How does a small protein grip a surface that is both oily and polar? The target, a SnoaL-like domain-containing protein from Acinetobacter gerneri, offers helices and loops in which aromatic and aliphatic side chains mingle with amides and charges. A binder must cover the former without stranding the latter away from water.

Target sequence: MKQFDLKQRAIEFLGLITQGEIQQAYADYAAENMIHHNAYFKGDRESLKNGMLANDQLFPHKIYDVKHVYQDQETVIVHAHLRFEIDDIGMNVIHICRFEQAKIVELWDIGQTIPTEKLNENGVF

Starting binder, an 81-residue minibinder: MKTVKVEIRGVEYEVDPYDENSHKTSSEVEDGDVVVVFFEDDRNLVVFVKVDGEFYMKRLIIDEDNEILEESPEGPADAVI

Structure prediction before any mutation:
């Protein structure tokens, strides 16, 4: 049975997307029948891909700084600091990727805007 | 040419899916500007607008006459990477 480094594959997928290589990211890492749970798009693979392509056109210089990666069986959780440009305070984000073999078959994205006023002395990461 | 009417943050915009000047990146966009990305093959239209320094979006599916077949809720542009 072939084993894959799923944590690495999840990081590679999300990195390619934020670097603007969305076509390659989907071709190499997303199952043809992938579904997702983003509340602002229809649940099929192509709807999310189009949203990501549109976002990249508007924000071509995103920064995705991985803070923690966790794995339970075939599900990888990536906790990251997302900025849409270098000077952006950004977002606290979670991406959850469920794999079958080497391909993502199900994706969740959850985000929290980081306030400019820093109430919590522990930060948000 | 038929425009598409899109309401975001309580303001109605008349959007041309083929607007060649709508390819600005975030650093070039001013408040009130509209940016569109149109995926002609599946007729998926993503509309961004900058309001008070923040970007908001909607996703539409339009027919060949630019009539709206589907319209997403409006959301922040940072809802997807």
């Amino acid at each position: 049975m072939k084993q894959f480094d799923l944590k690495q594959r999840a990081i590679e997928f999300l990195g390619l997307i934020t670097q603007g290589e969305i076509q390659q990211a989907y071709a190499d890492y997303a199952a043809e029948n992938m579904i997702h749970h983003n509340a602002y798009f229809k649940g099929d693979r192509e709807s999310l891909k189009n949203g990501m392509l549109a976002n990249d056109q508007l924000f071509p210089h995103k920064i995705y700084d991985v803070k923690h990666v966790y794995q339970d069986q075939e599900t990888v959780i990536v906790h990251a600091h997302l900025r849409f440009e270098i000077d952006d305070i950004g977002m606290n984000v979670i991406h959850i990727c469920r794999f079958e073999q080497a391909k993502i078959v199900e994706l969740w994205d959850i985000g929290q805007t980081i306030p400019t006023e820093k109430l919590n002395e522990n930060g948000v990461f | 040419m038929k425009t598409v009417k899109v309401e975001i943050r309580g303001v109605e915009y008349e959007v041309d899916p083929y607007d060649e000047n709508s390819h600005k990146t975030s650093s070039e966009v001013e408040d009130g500007d509209v940016v569109v990305v149109f995926f002609e093959d599946d007729r998926n239209l993503v509309v961004f607008v900058k309001v008070d320094g923040e970007f908001y979006m909607k996703r539409l599916i339009i027919d060949e006459d630019n009539e709206i077949l589907e319209e997403s809720p409006e959301g922040p542009a940072d809802a997807v990477i």

Nothing here has been made or tested; structures and binding effects alike are computed. Each mutant carries substitutions in the binder and is compared with the template, the best design so far.

## D78M and V80A

Would a mutant with D78M and V80A outcompete the template?

Result: Plausibly not; they are predicted to be evenly matched. Both positions lie in the binder's C-terminal loop. Methionine, like aspartate, rests against target F84 and M91, and should suit these oily neighbours better. A80 keeps target F41 and N55 and reaches G51, but loses M52 and the backbone hydrogen bond to N55. A gain may be cancelling a loss. Neither substitution is kept.

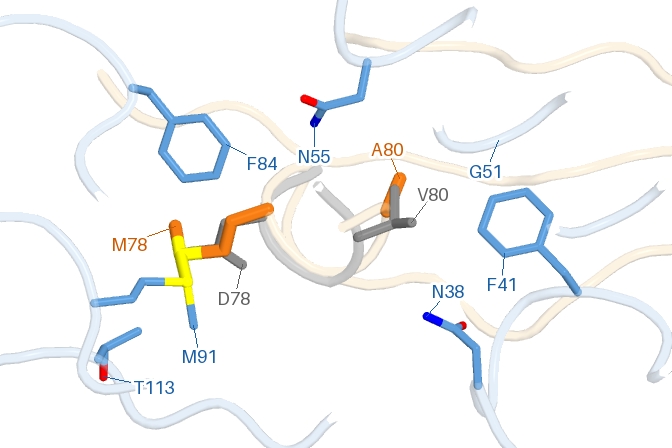
V80A and D78M near target F41, N55, F84 and M91, with old side chains gray, new ones orange and target residues blue. Throughout, dashed lines are the polar contacts of just the one model drawn; only those that persist from model to model count as bonds in the text.

## M57I

What happens to affinity when M57I is introduced?

Result: Predicted affinity falls, so M57 stays. From the fifth strand, methionine lies against the rings of target Y40 and F41, whereas isoleucine only grazes F41. Both are hydrophobic, so the difference is probably methionine's longer, more flexible reach.

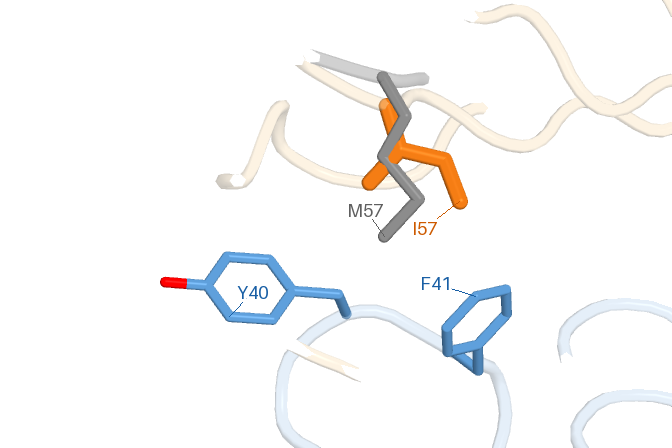
M57I beside target Y40 and F41.

## H23L and I81W

Do H23L and I81W together raise binding?

Result: They don't; predicted binding is flat, and both are dropped. Loop position 23 skims target Q57 either way. The terminal I81 nestles among target I17, T18, L82 and H95. Tryptophan keeps these, adds K62, Y64 and F84, and makes hydrogen bonds to N55 and, through backbone, H95. The contacts do not explain why this larger footprint brings no gain.

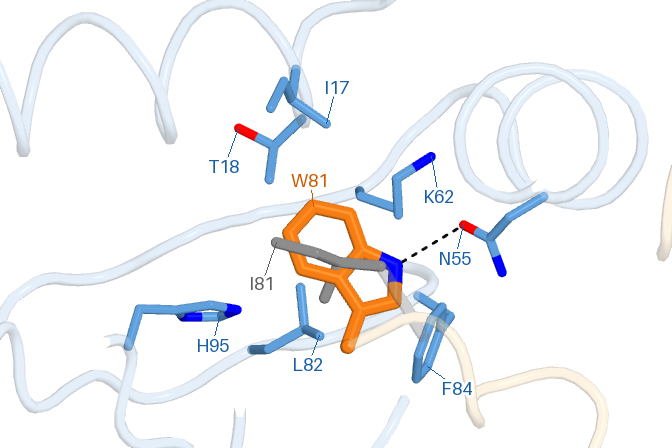
I81W among target I17, T18, N55, L82 and H95, with the old binder laid onto the new pose.

## F48Y

Does F48Y improve binding?

Result: No, it is predicted to be roughly neutral, and F48 stays. Either ring, projecting from the fourth strand, covers target A54 and L58. Tyrosine adds a hydrogen bond to the backbone of target N55, which may merely repay the cost of taking its hydroxyl out of water.

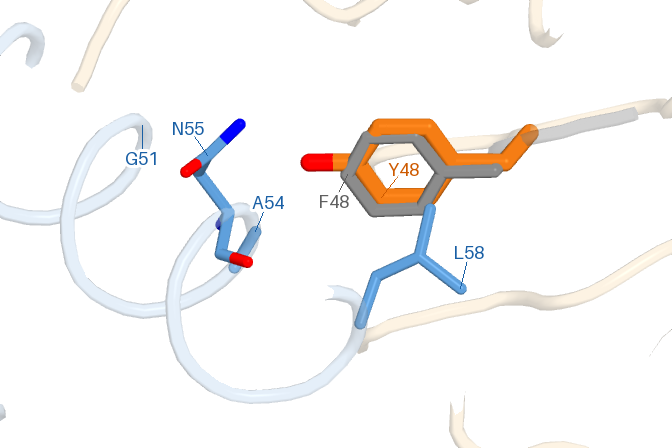
F48Y beside target A54, N55 and L58.

## E70K

Is E70K tolerated without loss of affinity?

Result: No, affinity is expected to drop, so E70 stays. This glutamate on the sixth strand leans on target K42 and forms a salt bridge with it. Lysine gives up both and brings two positive charges together, the likely source of the penalty.

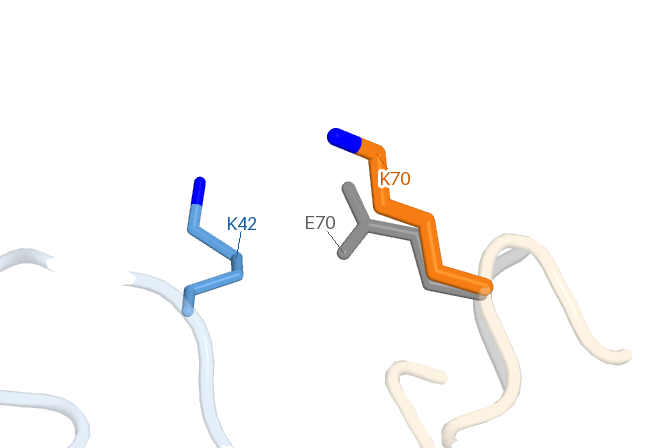
E70K beside target K42.

## G75L

Does G75L impair binding?

Result: No; modelled binding is left intact, though without a gain G75 remains. Leucine packs against target Y40, which the loop glycine hardly reaches. Meanwhile, binder M57 and P76 lose Y40, and binder E70 stops packing against target K42. The new contact appears to replace old ones.

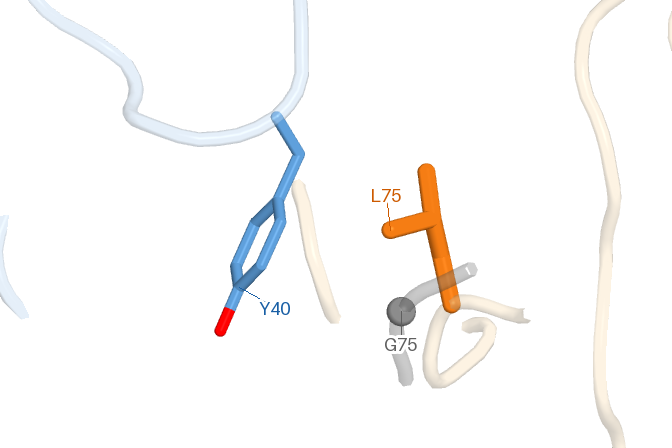
G75L beside target Y40.

## F39Y and V80L

Would a mutant with F39Y and V80L outcompete the template?

Result: No, it is predicted to lose, and is set aside. F39, on the third strand, covers target N50, L53 and A54. Tyrosine hydrogen-bonds to the backbone of N50 and A54 but no longer packs against A54. L80 keeps target F41 and gains G51, while losing M52 and N55, backbone hydrogen bond included. Either substitution could be responsible.

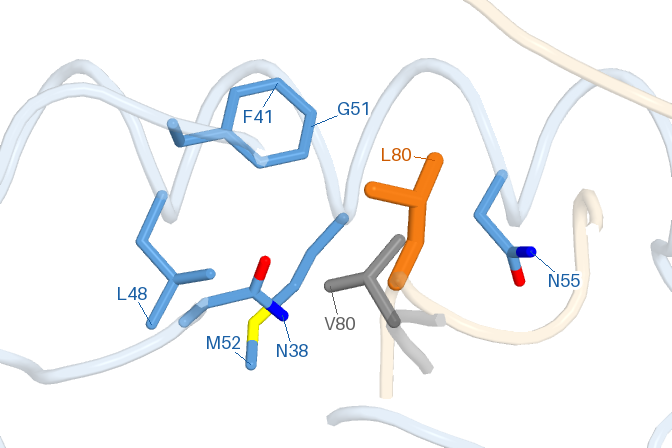
V80L among target F41, G51, M52 and N55.

## F39R and A79V

What happens to affinity when F39R and A79V are introduced?

Result: Computed affinity falls, and neither is kept. Arginine hydrogen-bonds to target N50 and retains L53, but leaves A54; a charged chain probably covers this helix less well than a ring. In the C-terminal loop, V79 preserves alanine's contact with target Y40 and backbone hydrogen bond to N38, although binder M57 loses Y40. This mutant alone cannot separate the two effects.

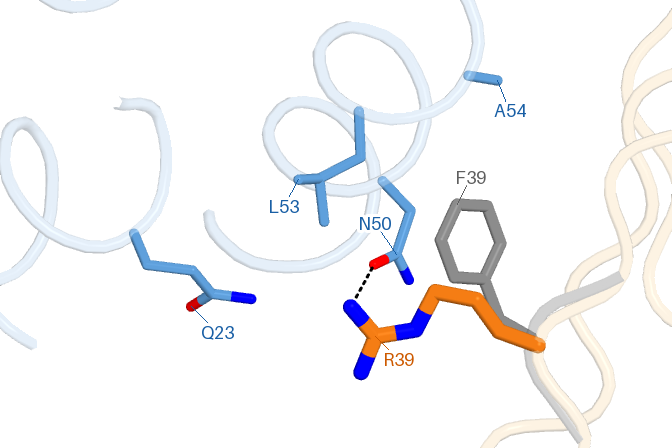
F39R beside target N50, L53 and A54.

## D78T

Does D78T raise binding?

Result: It does, in the prediction, and this mutant becomes the template. Threonine touches the same target residues as aspartate, F84 and M91, while binder P76 slips off target Y40. With no new partner to explain the gain, the likely reason is chemical: a neutral side chain bearing a methyl group is easier to settle on an oily patch than a carboxylate.

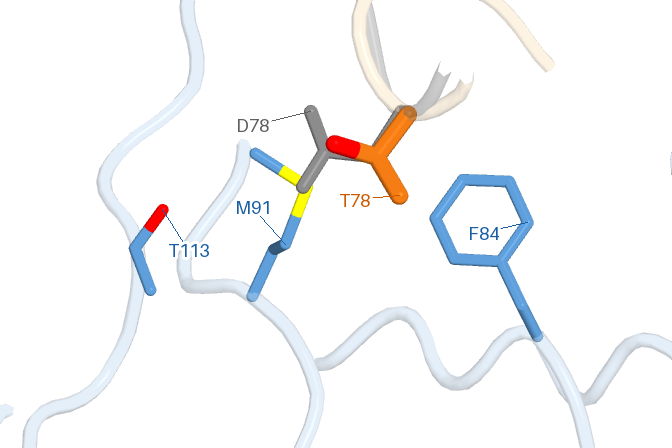
D78T beside target F84 and M91.

## D41E and T78D

Do D41E and T78D improve binding?

Result: No, they make predicted binding worse, and the template stands. Binder loop position 41 has no lasting contact with the target as either acid. T78D returns a charge to target F84 and M91, undoing the previous gain, so it is the likelier cause.

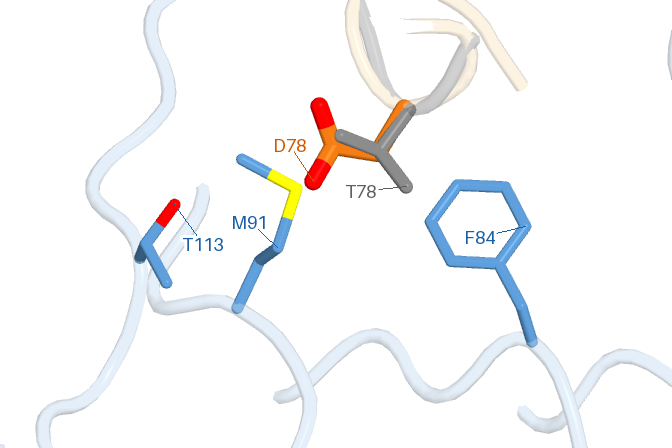
T78D beside target F84 and M91.

## D42E and A77R

Are D42E and A77R tolerated without loss of affinity?

Result: No, modelled affinity is lost, and both are discarded. In its loop, binder D42 hydrogen-bonds to target N50 despite the like charge of target E46 nearby. Glutamate loses the bond and keeps the repulsion. R77 retains target F59, reaches F84 and forms a salt bridge with D88, but gives up alanine's backbone hydrogen bond to N55. Either lost bond could matter.

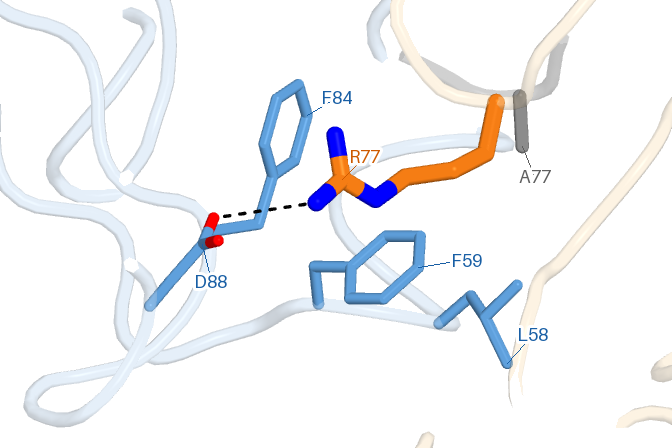
A77R near target F59, F84 and D88.

## V80A

Does V80A on its own impair binding?

Result: Yes, binding is predicted to suffer, so V80 stays. Alanine still touches target F41 and N55 and gains G51, but the backbone hydrogen bond to N55 disappears, and binder I81 shifts from target H95 to F84. Leucine lost that bond too, suggesting that valine's shape holds the tail in position. In the first mutant, D78M may have masked this cost.

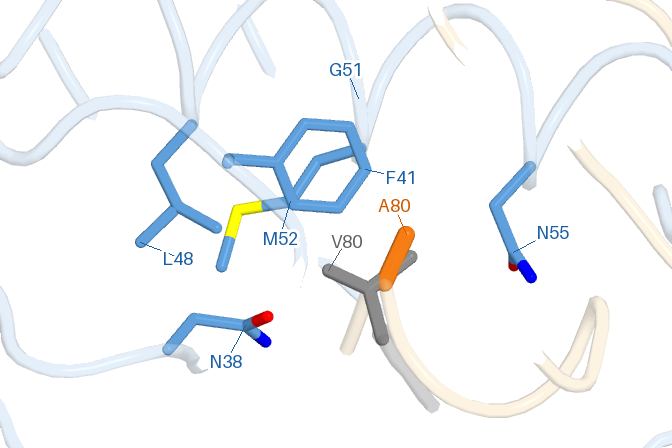
V80A among target F41, G51 and N55.

## S22N

Would the S22N mutant outcompete the template?

Result: Plausibly not; their predicted binding looks alike, and S22 remains. This loop residue has a backbone hydrogen bond with target Q57 as either serine or asparagine, so the side chain probably matters little.

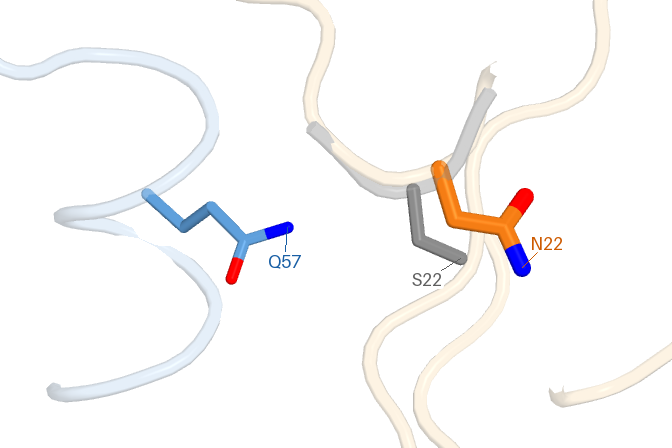
S22N beside target Q57.

## E74D

What happens to affinity when E74D is introduced?

Result: Predicted affinity holds steady, and E74 is retained. Both acids only brush target Y40 from their loop, so shortening the side chain presumably has little to disturb.

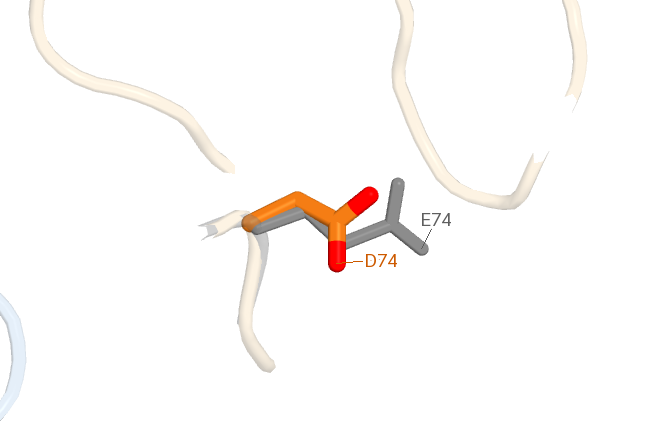
E74D, with no target residue close enough to be drawn.

## V37T

Does V37T raise binding?

Result: It doesn't; computed binding is flat, and V37 stays. On the third strand, valine meets target A54 and Q57, while the similarly shaped threonine keeps only A54. The Q57 contact seems to contribute little, or is offset as binder R59 settles against target K42.

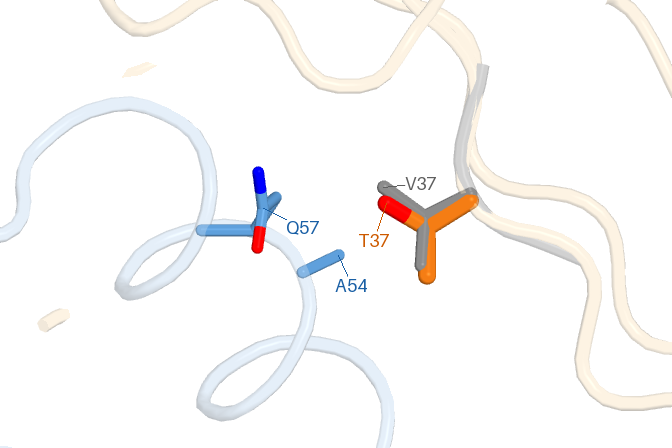
V37T beside target A54 and Q57.

## A79V

Does A79V alone improve binding?

Result: No, it is modelled as roughly neutral and is not kept. Valine preserves the backbone hydrogen bond to target N38 and the packing on Y40, where binder P73 takes over from M57. This points to F39R as the cause of the earlier pair's loss, although the template has since changed.

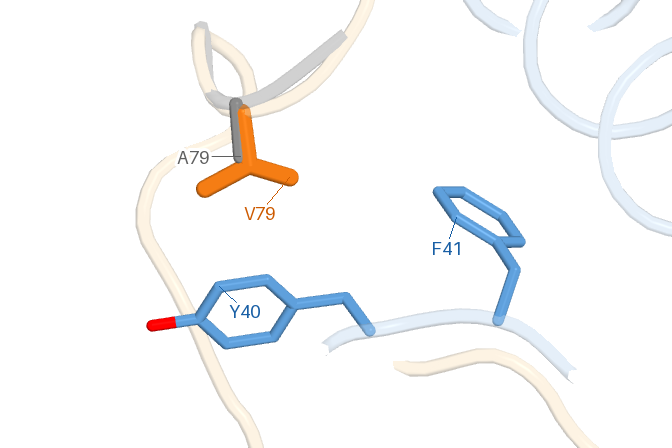
A79V beside target Y40 and F41.

## N44D and I61T

Are N44D and I61T tolerated without loss of affinity?

Result: Yes, and predicted affinity even improves, so both enter the template. On the fourth strand, N44 hardly reaches target N50, whereas aspartate, a strong acceptor, hydrogen-bonds to it. On the fifth, T61 grazes target K42, where isoleucine had no lasting contact. Binder R59 and P73 also pack against target K42 and Y40, respectively. The new bond is an appealing explanation, but neither substitution is tested alone.

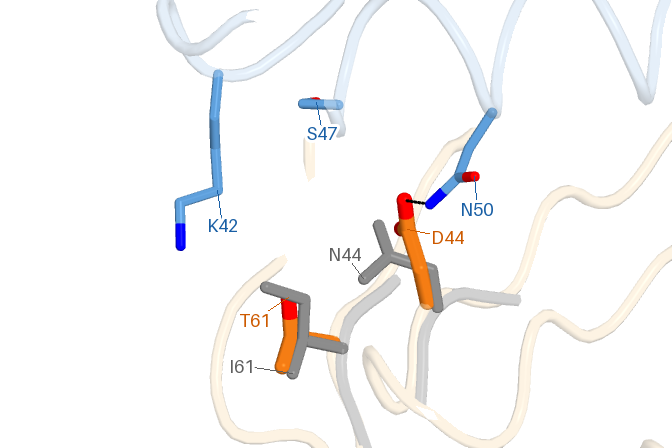
N44D and I61T near target K42, S47 and N50.

## What this target wants

The best design carries N44D, I61T and D78T. It is predicted to bind far better than the starting binder, with a confidently modelled interface.

Final sequence: MKTVKVEIRGVEYEVDPYDENSHKTSSEVEDGDVVVVFFEDDRDLVVFVKVDGEFYMKRLTIDEDNEILEESPEGPATAVI

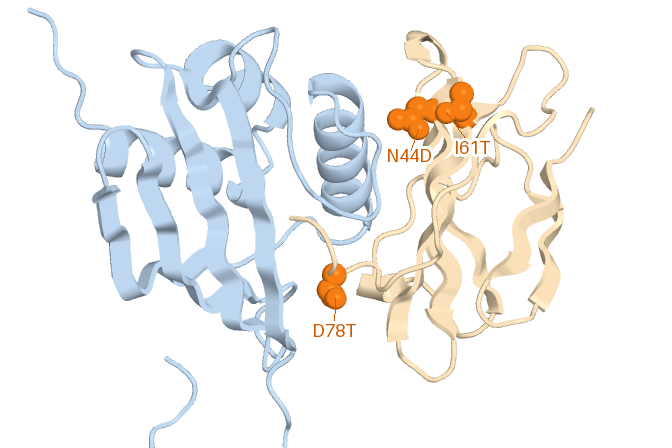
The final complex, with the target pale blue, the binder pale orange and side chains that differ from the start shown as orange spheres.

The predictions favor hydrophobic cover for the target's helix around L53, A54 and L58 and the adjoining F59, supplied by binder V37, F39, V46, F48 and F55. Threonine is tolerated at 37 and tyrosine at 48, but 39 seems best left as phenylalanine. Target Y40 and F41 favor the reach of methionine at binder position 57.

In the binder's tail, the predictions favor threonine over aspartate at 78, against target F84 and M91, valine at 80, and a hydrophobic residue at 81 near target I17 and L82. Backbone hydrogen bonds tie binder A77 and V80 to target N55, and binder A79 to target N38.

Around this packing, the favored design places acids where they have partners: binder E70 with target K42, and binder D42 and D44 with target N50, the latter introduced alongside T61. The predictions argue against a positive charge facing K42, an acid against F84 and M91, and substitutions that loosen the tail from N55. Extra bulk or another hydrogen bond does not by itself promise tighter predicted binding.